The target was a DUF6506 family protein from Bacillota.

Target sequence: MKFKEAYVILVPEVNSRPFMRVDPAKDRSILDTLKYTCYTILVQNQVQALEECQKLVQEEGVNSITFCPGFTDKDVAQISDIVGENIGICVARGDSNNSNIVSKLIEQDY

Starting minibinder: SNVVLPEETVRQLGELLDLTQYALEESLKSPNPKVREAARRYLGPFVRSIYEHVLRIPEREAAEQ

All structures and binding effects here were computed by a model, and none was measured.

The first candidate made two changes to the binder, L13→H and F46→D. L13, in helix 1, lay against target L31, while F46, in helix 2, nestled among target Y7, T66, C68, P69 and A92. Predicted affinity fell sharply, and the model could no longer place the binder reliably. Burying a charge in that largely nonpolar pocket was probably costly, though the histidine may have contributed.

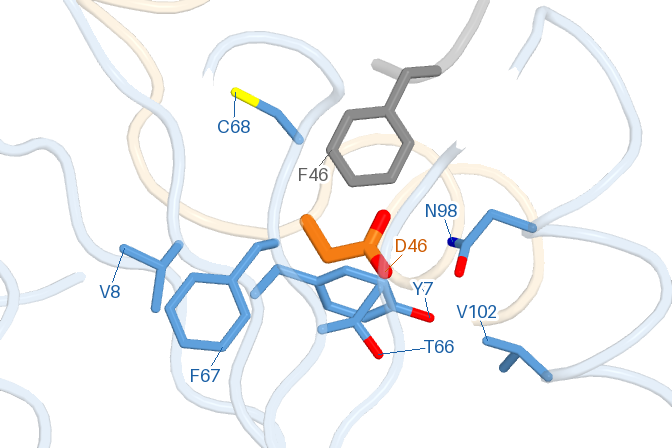
F46→D laid onto the earlier pose near target Y7, T66 and C68, with the old side chain gray, the new one orange and target residues blue. Dashes in these pictures mark polar contacts in a single prediction; a bond that most other predictions lack is treated as absent in the text.

Next came I50→Q alone, replacing a helix 2 residue that packed against target Y7. The result was a large fall in predicted affinity, with no dependable binding pose. In this setting, a polar amide seemed a poor substitute for a branched hydrocarbon beside the aromatic ring.

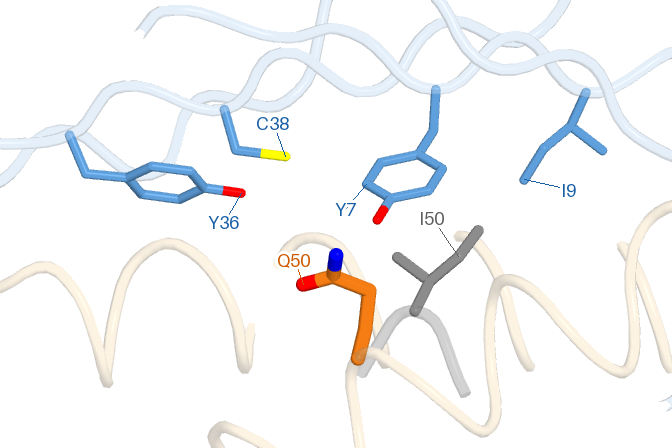
I50→Q laid onto the earlier pose beside target Y7, I9 and C38.

L16→T and Q21→E were tried together in helix 1. L16 rested on target T40, and Q21 had no lasting contact. Predicted affinity fell steeply, leaving the pose uncertain. Threonine is shorter and less suited to a helix than leucine, a plausible cause that this pair could not isolate.

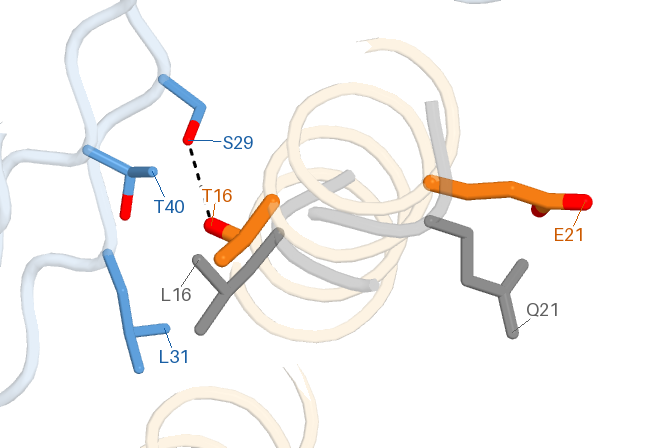
L16→T and Q21→E, with target S29, L31 and T40.

Near the end of helix 2, a candidate combined R60→Q and E61→A. R60 had no steady partner, whereas E61 hydrogen-bonded to target T33 and the backbone of L34 and K35, and leaned on K35. Predicted affinity fell a long way, and no trustworthy pose emerged. Alanine cannot make those side-chain bonds, although losing the arginine may also have mattered.

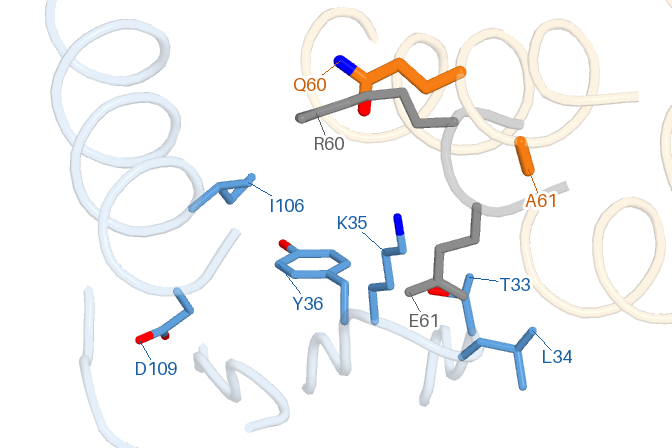
E61→A and R60→Q near target T33, L34, K35 and D109.

L19→E and H53→K altered one position in each helix. L19 covered target S29, T40 and L42; H53 hydrogen-bonded to target E5 and Y36 and packed on Y7. Predicted affinity fell heavily, with no settled placement. Glutamate may have been hard to bury, and lysine lacks the ring that fitted against the tyrosine.

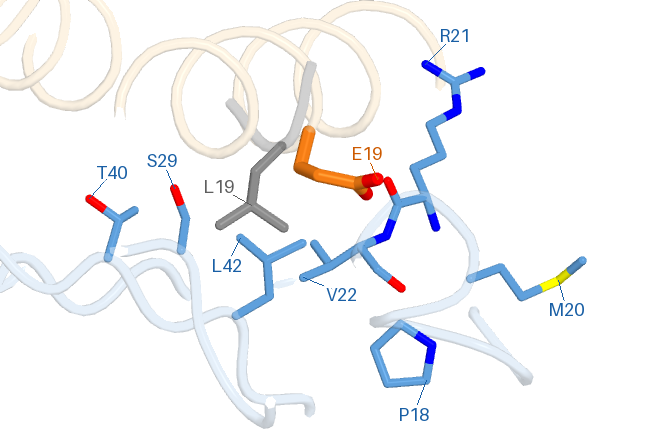
L19→E laid onto the earlier pose near target S29, T40 and L42.

The next candidate paired S27→N with Q65→L. S27, in helix 1, grazed target L10, and Q65, the binder's terminal residue, grazed target L34. Predicted affinity rose, and both changes entered the running best. N27 hydrogen-bonded to the L10 backbone, while L65 found no regular partner. Binder E26 also gained packing on target V11, and binder E61 on target L34. Asparagine's longer reach may have helped, but neither change could take sole credit.

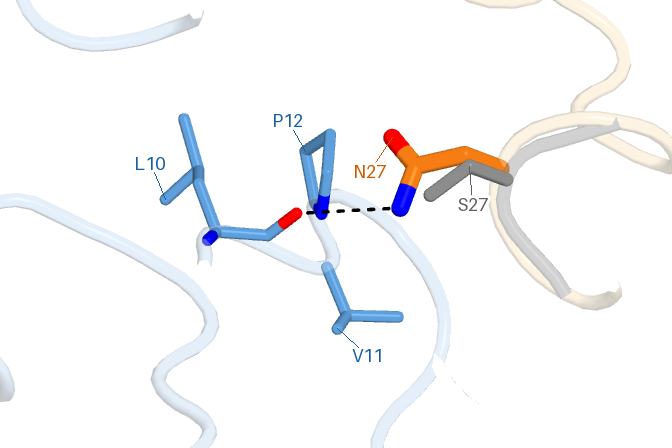
S27→N beside target L10, V11 and P12.

E26→K then reversed the charge of the helix 1 residue lying on target V11. Predicted affinity held about level, and the running best stood. Lysine packed on V11 too, suggesting that this contact used the side chain's carbon stem more than its charged tip.

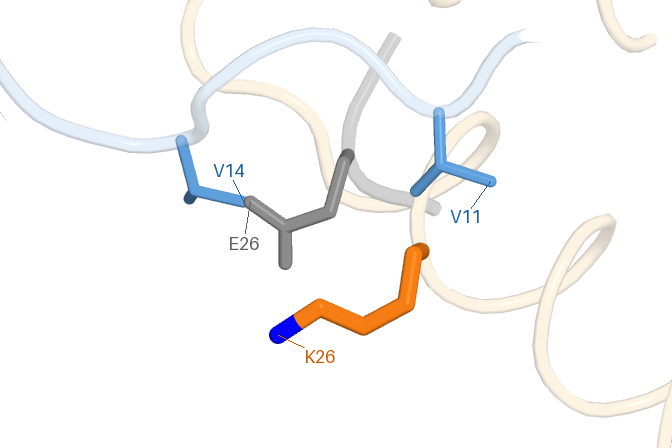
E26→K near target V11 and V14.

N27→V came with R60→H. N27 made the hydrogen bond to target L10's backbone, and R60 by now brushed target Y110. A steep fall in predicted affinity followed, without a credible pose. Valine's branching may have crowded the site or unsettled the helix, but the histidine could equally have been responsible.

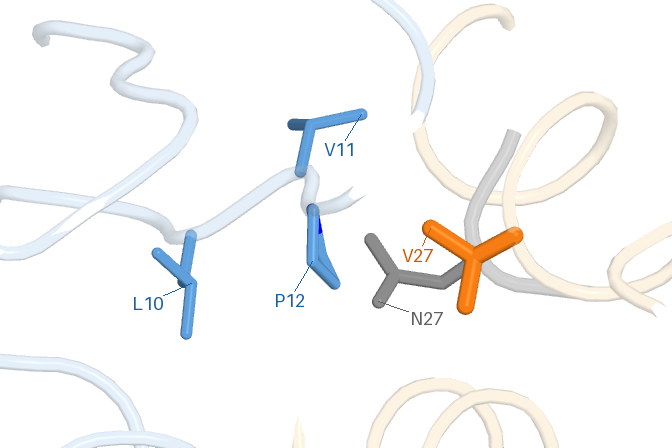
N27→V laid onto the earlier pose by target L10, V11 and P12.

Another candidate joined E8→K to I50→Q. E8, in helix 1, had no consistent contact, and I50 sat against target Y7. Predicted affinity fell markedly. K8 just reached target D32 and Q50 still packed on Y7, but the binder shifted: its Y42 lost target G94, and its F46 lost target T66. The penalty may have come from disturbing this neighbouring packing.

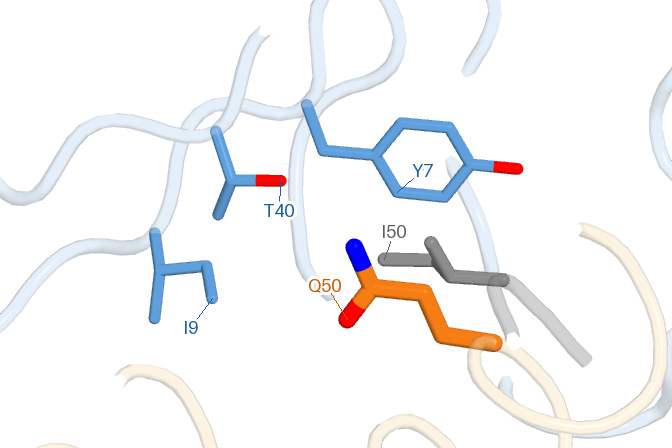
I50→Q among target Y7, I9 and T40.

S49→A and R60→S changed two helix 2 residues that made only glancing contact, with target N98 and Y110 respectively. Predicted affinity fell drastically, and the pose became unreliable. Such light contacts did not explain so large an effect.

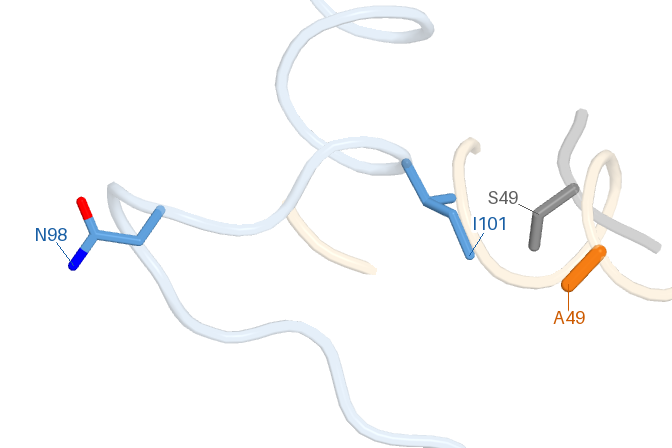
S49→A near target N98 and I101.

Also in helix 2, L43→M was combined with H53→Y. L43 packed on target C68, while H53 bonded to target E5 and Y36 and lay against Y7. Predicted affinity again fell far, with no convincing pose. A bulkier tyrosine may not have fitted histidine's polar niche, though the more flexible methionine could share the blame.

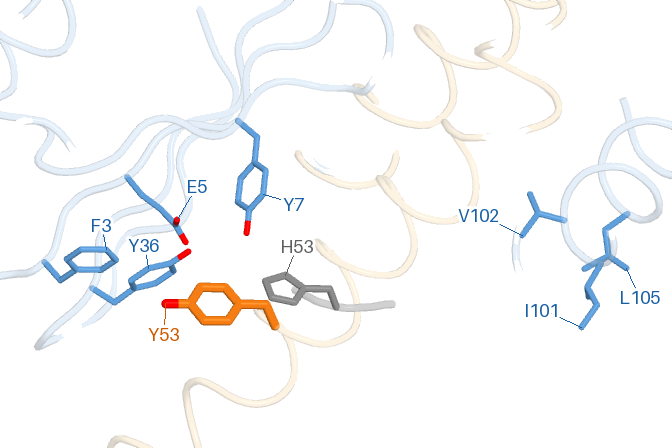
H53→Y near target E5, Y7 and Y36.

I50→Q was then tried alone on the running best, again replacing the side chain against target Y7. Predicted affinity fell sharply, and the binder had no clear placement. Evidently the changes at positions 27 and 65 had not made glutamine acceptable.

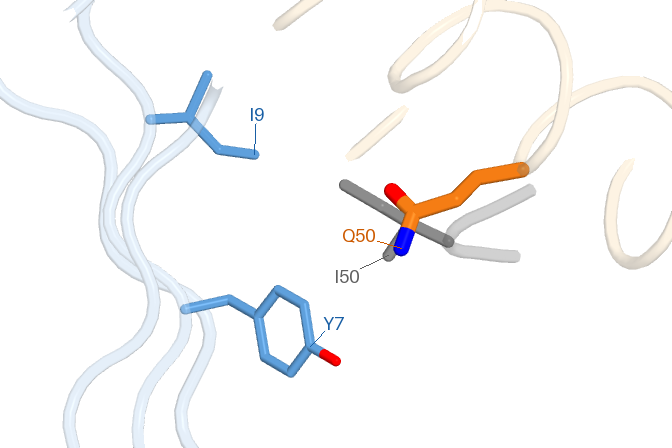
I50→Q beside target Y7 and I9.

V54→I added a carbon to a helix 2 residue tucked among target L31, Y36 and C38. Predicted affinity fell, though less severely. Isoleucine kept L31 and C38 but lost Y36, suggesting a space better sized for valine.

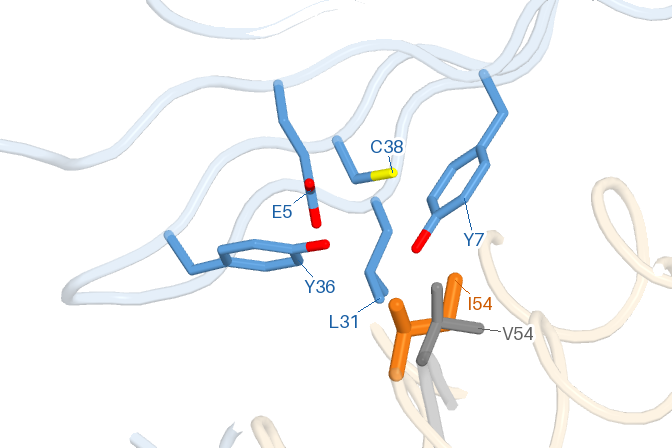
V54→I among target L31, Y36 and C38.

E64→Q removed a charge at the end of helix 2, where the glutamate only skimmed target K35. Predicted affinity barely moved, so the change was not kept. Glutamine made no steady contact, and this fringe interaction apparently contributed little.

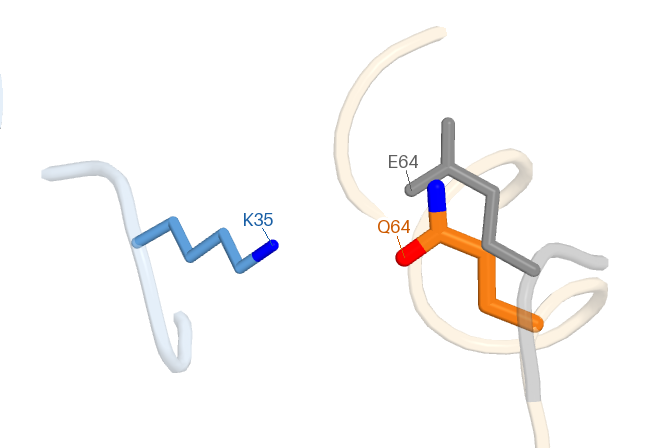
E64→Q near target K35, with the old binder laid onto the new pose.

P58→V replaced a helix 2 proline that lightly touched target T33. This time predicted affinity rose, and the change joined the running best. Valine packed on target L31, and binder H53 gained packing on target E5, while binder Q12 and E61 lost packing on target I30 and L34 respectively. Valine probably offered a useful nonpolar surface, and restoring a backbone NH may have steadied the helix.

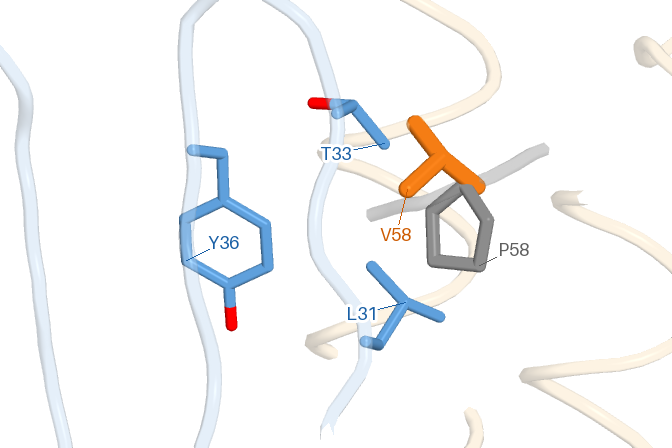
P58→V near target L31, T33 and Y36.

N27→S restored the original residue in place of the asparagine bonded to target L10's backbone. Predicted affinity was essentially unchanged, and asparagine stayed. Serine only brushed target V11, and binder E26 lost its packing there. Neither that packing nor the hydrogen bond seemed essential in this background.

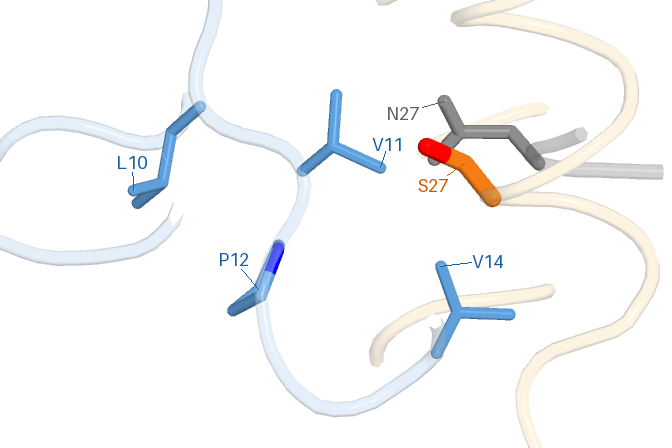
N27→S near target L10, V11 and P12.

E8→K and I50→Q returned, now alongside V58. As before, E8 had no steady contact and I50 packed on target Y7. Predicted affinity stayed about the same, and neither change was kept. K8 hydrogen-bonded to target D32's backbone, while Q50 retained Y7 and bonded to target T40. Binder F46 gained target F67, and binder I57 and R60 gained target Y110, although binder H53 lost a hydrogen bond to Y7. Only V58 distinguished this candidate from the earlier one with this pair, so it may have steadied the interface enough to accommodate glutamine.

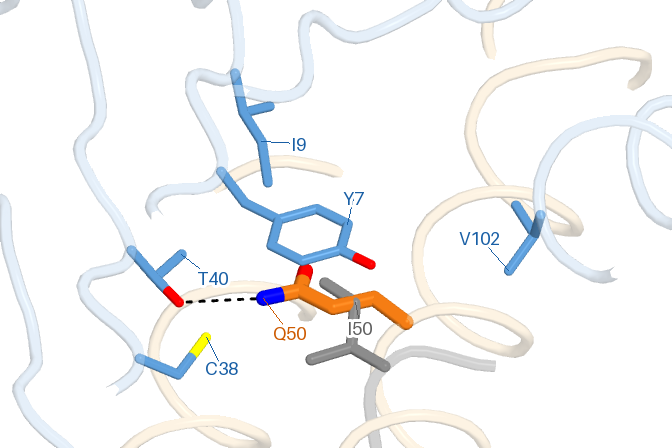
I50→Q among target Y7, I9, C38 and T40.

The best design overall carried S27→N, P58→V and Q65→L. Its predicted affinity was far above that of the start, and its interface was modelled with confidence.

Final sequence: SNVVLPEETVRQLGELLDLTQYALEENLKSPNPKVREAARRYLGPFVRSIYEHVLRIVEREAAEL

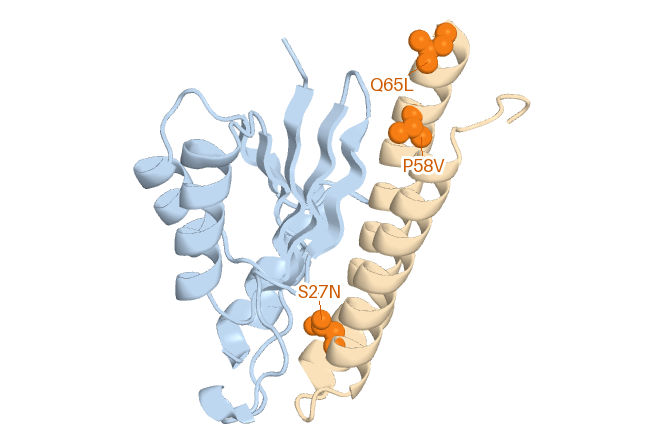
The final complex, with the target pale blue, the binder pale orange and the side chains that differ from the start as orange spheres.

For this target, the predictions favor nonpolar side chains from both helices covering the target's strands. Helix 1 placed L13 on target L31, L16 on T40, and L19 across S29, T40 and L42. Helix 2 set the aromatic F46 among target Y7, T66, C68, P69 and A92, with L43 on C68 and I50 on Y7. Around target L31, valine was preferred to isoleucine at binder position 54 and to proline at 58.

The predictions also favor keeping the polar partners: binder H53 for target E5 and Y7, and binder E61 for the region from target T33 to K35. They argue against charges at binder positions 19 and 46, or a shorter side chain at 16, although those changes were tested only in pairs. Glutamine at 50 was risky, tolerated only with K8 and V58 together. R60 deserves caution, since every candidate replacing it fared much worse, always alongside another change. The edge was more forgiving, accepting either charge at 26, asparagine or serine at 27, and a neutral amide at 64.